Side-chain substitutions in a minibinder against a Devosia DUF6894 protein

A lone tyrosine stands out in the binding site of the DUF6894 domain-containing protein from Devosia. It belongs to a helical surface of mixed polar, charged and nonpolar residues, bordered by largely hydrophobic strands.

Target sequence: MRYYFDIFDGTGWARDDIGVECASDQQARYQAVLALTELARDLLPPDGSTKELNIRVRLHEELAFSVRLSFDTSAGPALVDPSVMR

Starting minibinder, 90 residues: MKRIKKTIKQEKKDGTEATYTIRAVMDDLGDSYSIRIHVFEDGELKKFILMTVPKKDVTPKKLYDILSKHLKGSDFLIKETIKLLLFLKN

Backbone model:
């Protein structure tokens, strides 16, 4: 099946009009994760400011899934009380 | 999985110089390669390429035809990318 990988580099989207032949959704997801992590190594801001990268994977002109990477060095929110999760 | 990065300075048509960085990753899938290419111009991502190519198609002529769809109008980038991919193949 032919999957299309649109990419958000933190400032704008680039549409994939060519696509990649993948055997399954799982294979397409694997490729998107690899591409996203490789891209992040070059695009993450050295000053630690917040950044979001995203790959939208389309099949037959419909969104199949997306992979998002968020880089955030701010203090995290307080953890949810584990007793609520039982 | 094999990877390479190459930085190249090239004069553009308007006489200014740009610095291009080509990052290529080639992953052997058996009968084909998974190929990921990122092209940066002066530090900005300009092209993001993800493709699967049968091993028999990793040749100068066939790669040129494939990459022409991704890198339209940039014969220089197409040729440099092919050199990197052929180097990674062996």
């Amino acid at each position: 099946m032919r999957y299309y990988f649109d990419i958000f580099d933190g400032t704008g989207w680039a549409r994939d009009d060519i696509g990649v032949e993948c055997a399954s959704d799982q294979q397409a997801r694997y490729q998107a994760v690899l591409a996203l992590t490789e891209l992040a190594r070059d695009l993450l801001p050295p000053d630690g400011s917040t950044k979001e990268l995203n790959i939208r994977v389309r099949l037959h002109e419909e969104l199949a899934f997306s992979v998002r990477l968020s880089f955030d060095t701010s203090a995290g929110p307080a953890l949810v009380d584990p007793s609520v999760m039982r | 999985m094999k990877r390479i990065k190459k930085t190249i300075k090239q004069e553009k048509k308007d006489g200014t110089e740009a610095t291009y960085t080509i990052r290529a990753v080639m992953d052997d899938l058996g009968d084909s390669y998974s190929i990921r290419i990122h092209v940066f111009e002066d530090g900005e991502l300009k092209k993001f390429i993800l493709m699967t190519v049968p091993k028999k198609d990793v040749t100068p002529k066939k790669l040129y035809d494939i990459l022409s769809k991704h890198l339209k109008g940039s014969d220089f980038l197409i040729k440099e990318t092919i050199k990197l991919l052929l180097f990674l193949k062996n």

All structures here are modelled, and every statement about binding traces back to a predicted score for the interface, not a measurement.

The binder meets the target mainly through its strands. Each candidate modifies the working design, meaning the best one so far, and its substitutions are dropped unless noted.

The first candidate changes arginine 23 to asparagine and aspartate 27 to glutamate, both on strand 2, and predicted affinity rises. Asn23 replaces a salt bridge to target Asp42 with a hydrogen bond and removes a positive charge near target Arg41. The longer Glu27 reaches target Tyr30, lying against it and forming a hydrogen bond, where Asp27 has no stable partner. Either change could be responsible, and both enter the working design.

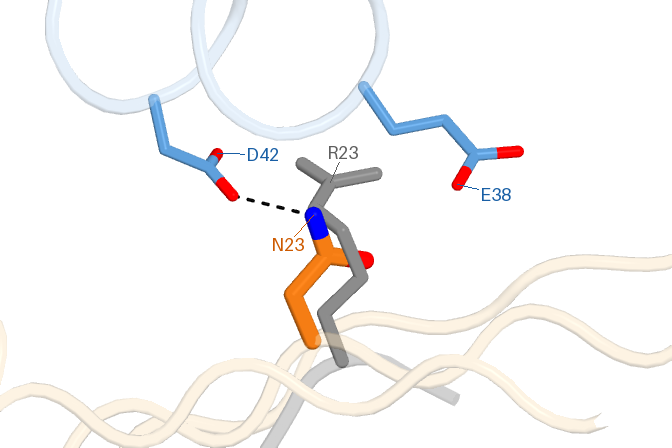
Arginine 23 to asparagine beside target Glu38 and Asp42, with the old side chain gray, the new one orange and target residues blue. Throughout, dashed lines are the polar contacts of just the one model drawn; the description keeps to bonds found in a majority of the models.

Returning asparagine 23 to arginine while changing valine 25 to isoleucine scores below the working design. Arg23 forms salt bridges with target Glu38 and Asp42 but again approaches target Arg41. Ile25 rests on target Glu38 as valine does, and binder Phe48 loses target Ile55. Repulsion or added bulk may contribute, but the pair does not separate them.

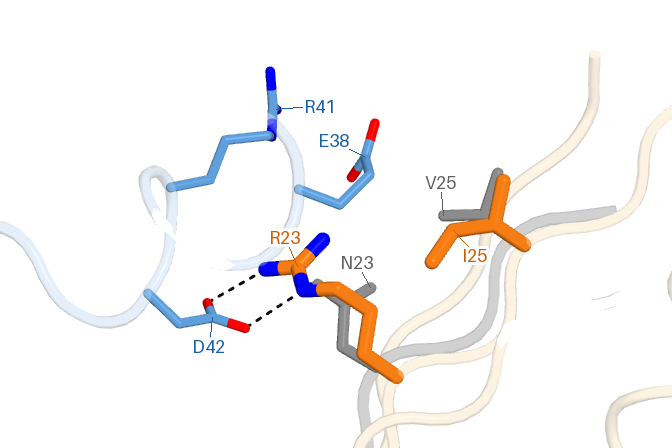
Asparagine 23 to arginine and valine 25 to isoleucine, with target Glu38, Arg41 and Asp42.

Lysine 5 to tyrosine with phenylalanine 48 to tyrosine gives a large predicted loss. No reliable complex emerges, so only the old contacts offer clues. Lys5 on strand 1 pairs with target Asp42, and Phe48 on strand 4 sits among target Ile7, Ala35 and Ile55. Losing a salt bridge and placing a hydroxyl in nonpolar surroundings could each be costly.

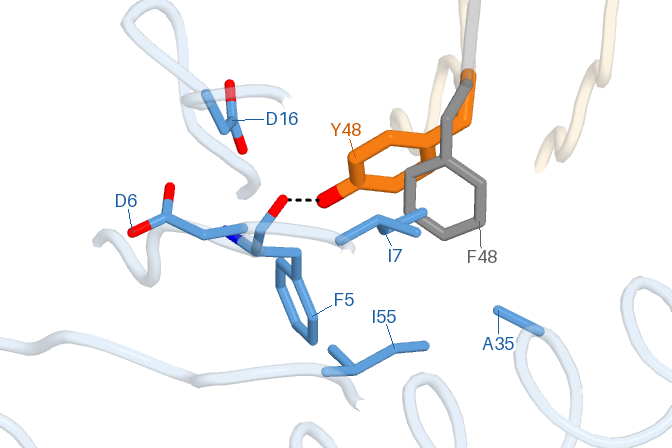
Phenylalanine 48 to tyrosine among target residues including Phe5, Ile7, Ala35 and Ile55.

With arginine 36 to phenylalanine and methionine 51 to phenylalanine, the candidate is inferior by the score. Arg36 on strand 3 lies along the target helix, with a hydrogen bond to Gln31 and a salt bridge to Glu38. The ring still covers helical residues but makes neither bond, and binder Arg3 takes up Glu38. Position 51 only grazes target Val20 in either form.

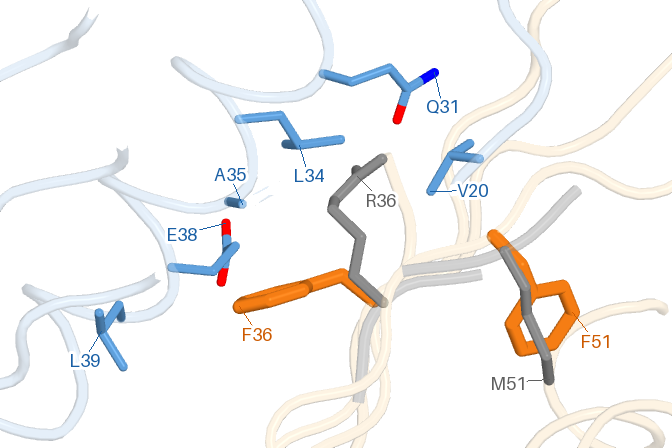
Arginine 36 to phenylalanine and methionine 51 to phenylalanine, near target Val20, Gln31, Ala35 and Glu38.

Changing glutamate 27 to valine and phenylalanine 48 to glutamine makes predicted affinity fall sharply, and the binder cannot be placed with confidence. Valine cannot keep the hydrogen bond to target Tyr30, while glutamine offers a polar amide to the hydrophobic patch around target Ile7. Either mismatch is a plausible cause.

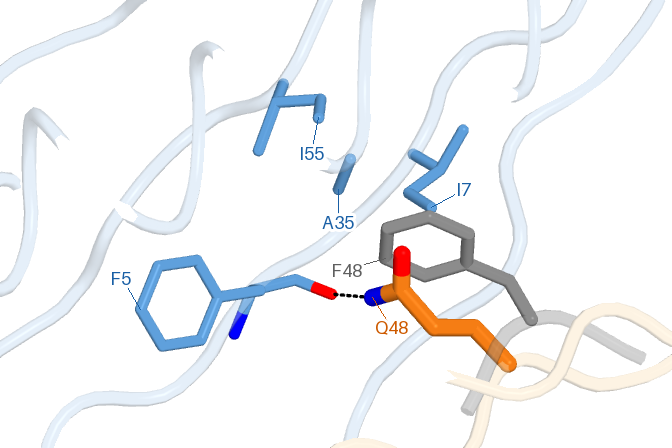
Phenylalanine 48 to glutamine, with target Phe5, Ile7, Ala35 and Ile55.

Valine 25 to threonine plus phenylalanine 87 to isoleucine is predicted to be severely damaging, leaving the binding geometry uncertain. Threonine adds polarity where Val25 leans on target Glu38. Phe87, on binder helix 2, has no lasting contact with the target and might instead support the fold. The contacts alone do not explain so large a drop.

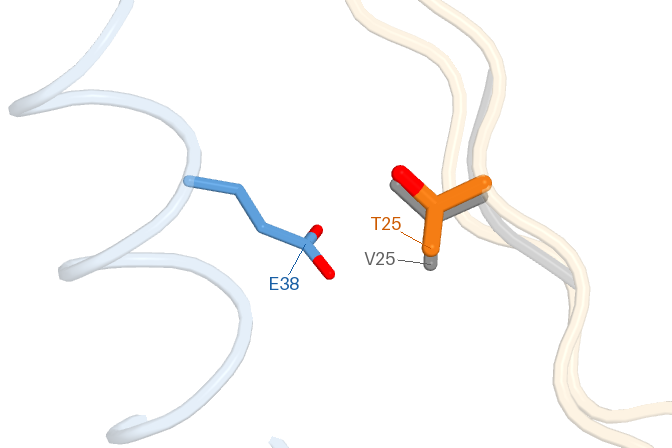
Valine 25 to threonine beside target Glu38.

The candidate carrying arginine 3 to glutamine and leucine 45 to lysine scores far below the working design and yields no dependable complex. Removing Arg3 should ease repulsion from target Arg41. However, Leu45 on strand 4 nestles against target Asp9 and Leu39, and a flexible, charged lysine may fill that space poorly despite the nearby acid.

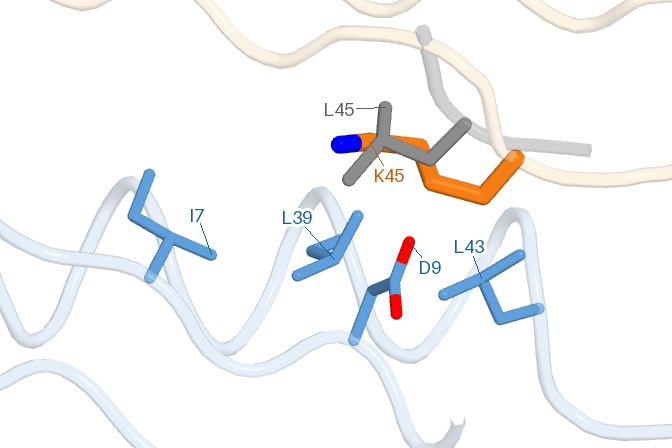
Leucine 45 to lysine, with target Ile7, Asp9, Leu39 and Leu43.

Asparagine 23 to arginine, this time with glutamate 44 to lysine, brings a large predicted gain. Arg23 restores the salt bridge to target Asp42. Lys44 brushes target Asp9 and Thr11, where Glu44 has no settled contact, and neighbouring Leu45 gains target Ala14. The charge reversal may suit this acidic loop. Since the same arginine accompanies a predicted loss alongside Ile25, its partner substitution seems to matter. Arg23 and Lys44 are carried forward.

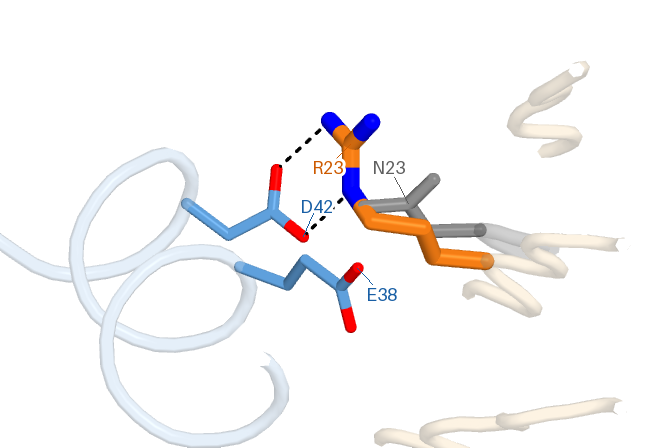
Asparagine 23 to arginine beside target Glu38 and Asp42.

Combining phenylalanine 48 to tyrosine with leucine 50 to glutamate is far inferior by the score, with no trustworthy placement of the binder. In the working design these strand 4 residues cover target Phe5, Ile7, Val20, Gln31 and Ala35. Burying a hydroxyl and a carboxylate on that mostly nonpolar surface probably strips them of water with little in return.

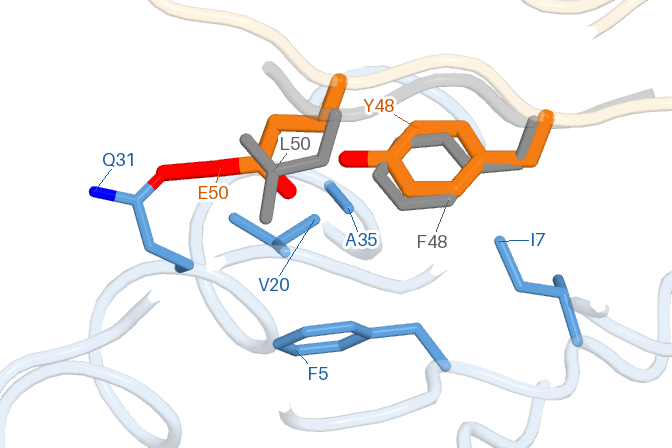
Phenylalanine 48 to tyrosine and leucine 50 to glutamate, with target Phe5, Ile7, Val20, Gln31 and Ala35.

Phenylalanine 40 to methionine with threonine 52 to tyrosine is predicted to be advantageous. Met40 on strand 3 keeps the ring's contacts with target Asp42 and Leu43 but not Leu39. Unlike threonine, Tyr52 on strand 4 reaches target Val20 and Gln27 and hydrogen bonds to Gln31. That wider coverage is a plausible explanation, though it is not tested alone. Both substitutions join the working design.

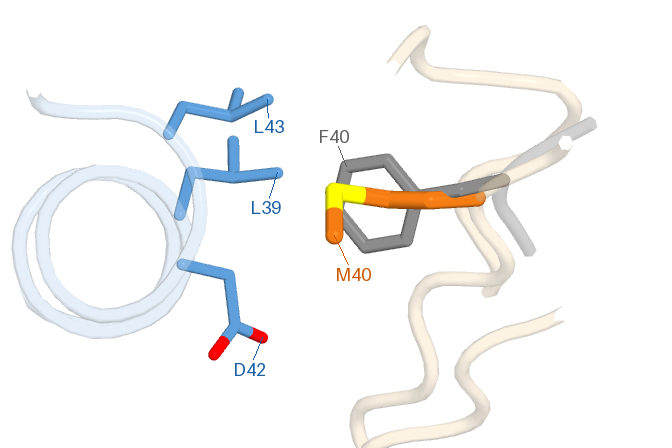
Phenylalanine 40 to methionine, with target Leu39, Asp42 and Leu43.

After glutamate 27 to aspartate and serine 34 to glutamine, predicted affinity falls steeply. The shorter acid no longer holds target Tyr30. Gln34 keeps serine's hydrogen bond to target Gln31, but binder Arg36 loses its own bond there and its contact with target Ala35, while binder Val25 leaves target Glu38. Both lost reach and crowding on strand 3 may contribute.

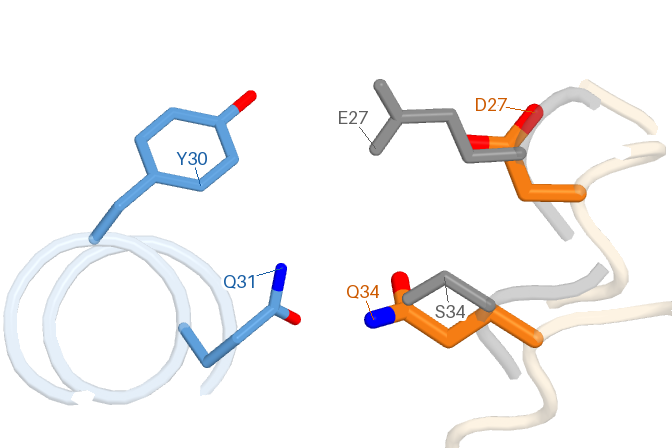
Serine 34 to glutamine and glutamate 27 to aspartate, with target Tyr30 and Gln31.

Arginine 36 to asparagine and lysine 44 to histidine together produce a predicted loss. Asn36 still bonds to target Gln31 but gives up the Glu38 salt bridge and the packing along Leu34 and Ala35. His44 gains a hydrogen bond to target Thr11 and binder Arg3 pairs with Glu38, apparently without making up the difference.

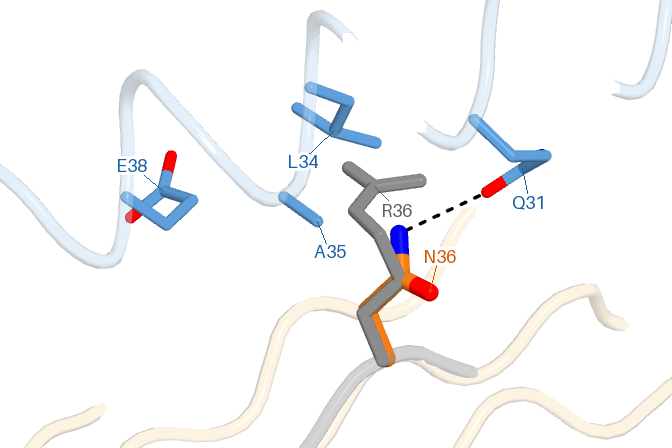
Arginine 36 to asparagine, with target Gln31, Leu34, Ala35 and Glu38.

A candidate with arginine 36 to methionine and lysine 46 to phenylalanine scores below the working design. Methionine lies against target Gln31, Leu34 and Ala35 without arginine's polar bonds, suggesting that packing alone is insufficient. Phe46 loses lysine's faint contact with target Ala14, and the salt bridge from binder Lys5 to target Asp42 also disappears.

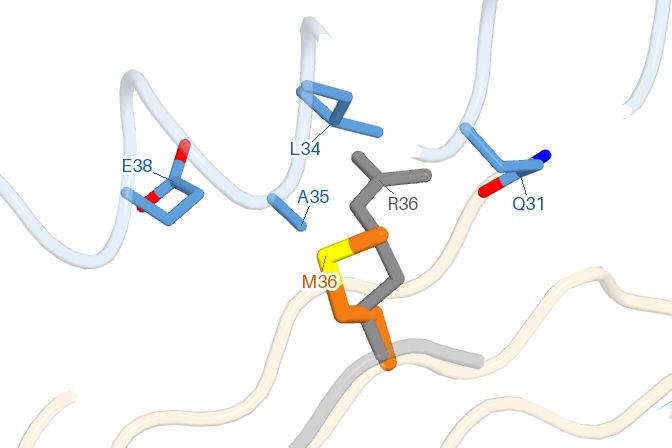
Arginine 36 to methionine, with target Gln31, Leu34, Ala35 and Glu38.

Methionine 1 to phenylalanine with arginine 36 to lysine is inferior by the score. Phe1 settles more closely on target Leu34, while binder Glu27 stops packing against target Tyr30. Lys36 retains the charge, the hydrogen bond to target Gln31 and much of the packing, yet target Glu38 again pairs with binder Arg3. Arginine's broad guanidinium group may be what allows one residue to engage both Gln31 and Glu38.

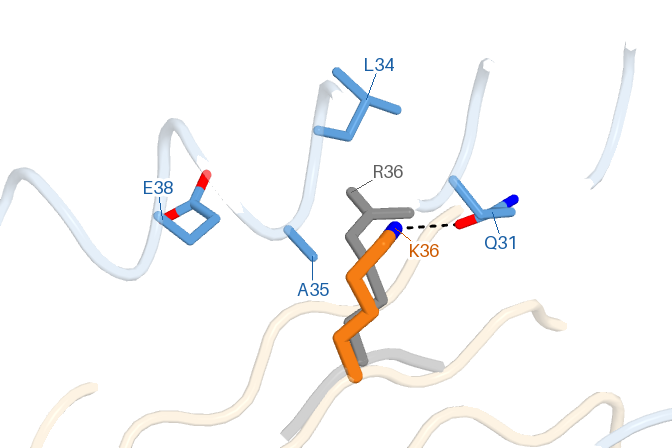
Arginine 36 to lysine, with target Gln31, Leu34, Ala35 and Glu38.

Glycine 43 to glutamate with lysine 44 to histidine is predicted to be tolerated, scoring about level with the working design, which stays unchanged. Loop position 43 only skims target Leu43 either way. His44 moves onto target Thr11 and hydrogen bonds to it, so an added bond need not bring a net predicted gain.

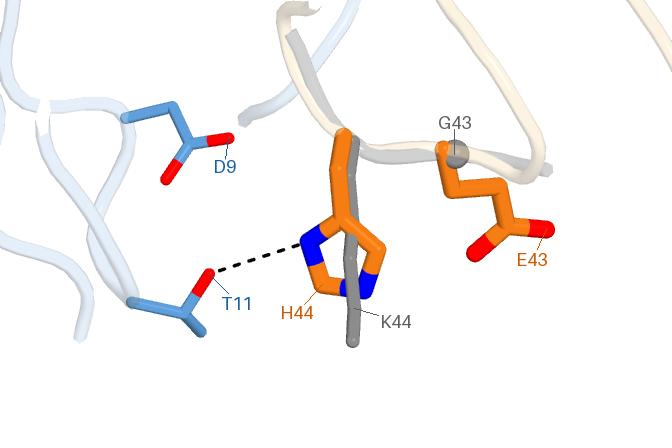
Lysine 44 to histidine and glycine 43 to glutamate, with target Asp9 and Thr11.

Changing lysine 46 to isoleucine and tyrosine 52 to phenylalanine leaves predicted affinity essentially unchanged, and neither is kept. Position 46 remains at the fringe of target Ala14. Phe52 covers target Val20, Cys22, Gln27 and Gln31, although the hydrogen bonds to Gln31 from binder positions 52 and 34 are lost. The ring may therefore matter more than its hydroxyl.

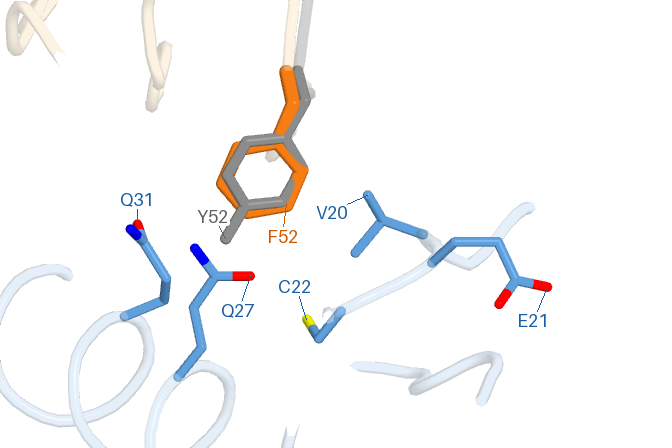
Tyrosine 52 to phenylalanine, with target Val20, Glu21, Cys22, Gln27 and Gln31.

The best design overall differs from the start by aspartate 27 to glutamate, phenylalanine 40 to methionine, glutamate 44 to lysine and threonine 52 to tyrosine. It is far superior to the start by the score, and its interface is predicted with confidence.

Final sequence: MKRIKKTIKQEKKDGTEATYTIRAVMEDLGDSYSIRIHVMEDGKLKKFILMYVPKKDVTPKKLYDILSKHLKGSDFLIKETIKLLLFLKN

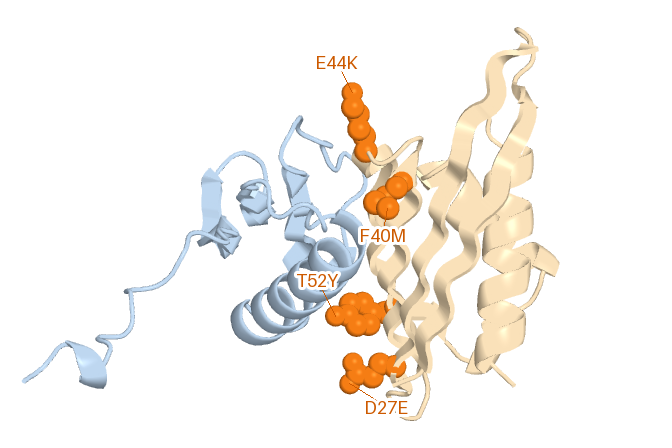
The whole final complex, with the target pale blue, the binder pale orange and side chains that differ from the start as orange spheres.

The predictions favor a hydrophobic strand 4, with binder Leu45, Phe48 and Leu50 covering target Phe5, Ile7, Val20, Ala35 and Leu39, and an aromatic ring at 52 extending toward target Gln27. Along the target helix, they favor glutamate at 27 to reach Tyr30, a small serine at 34 beside Gln31, and arginine at 36 to link Gln31 and Glu38. Binder Val25 and Met40 add packing, while Lys5 and Arg23 pair with target Asp42. At position 44, near target Asp9, lysine or histidine appears preferable to an acid.

Because the substitutions come in pairs, these single-position preferences remain inferences. The predictions argue against polar or charged replacements at binder positions 25, 45, 48 and 50, a shorter side chain at 27, and any replacement for Arg36 that gives up its salt bridge to target Glu38.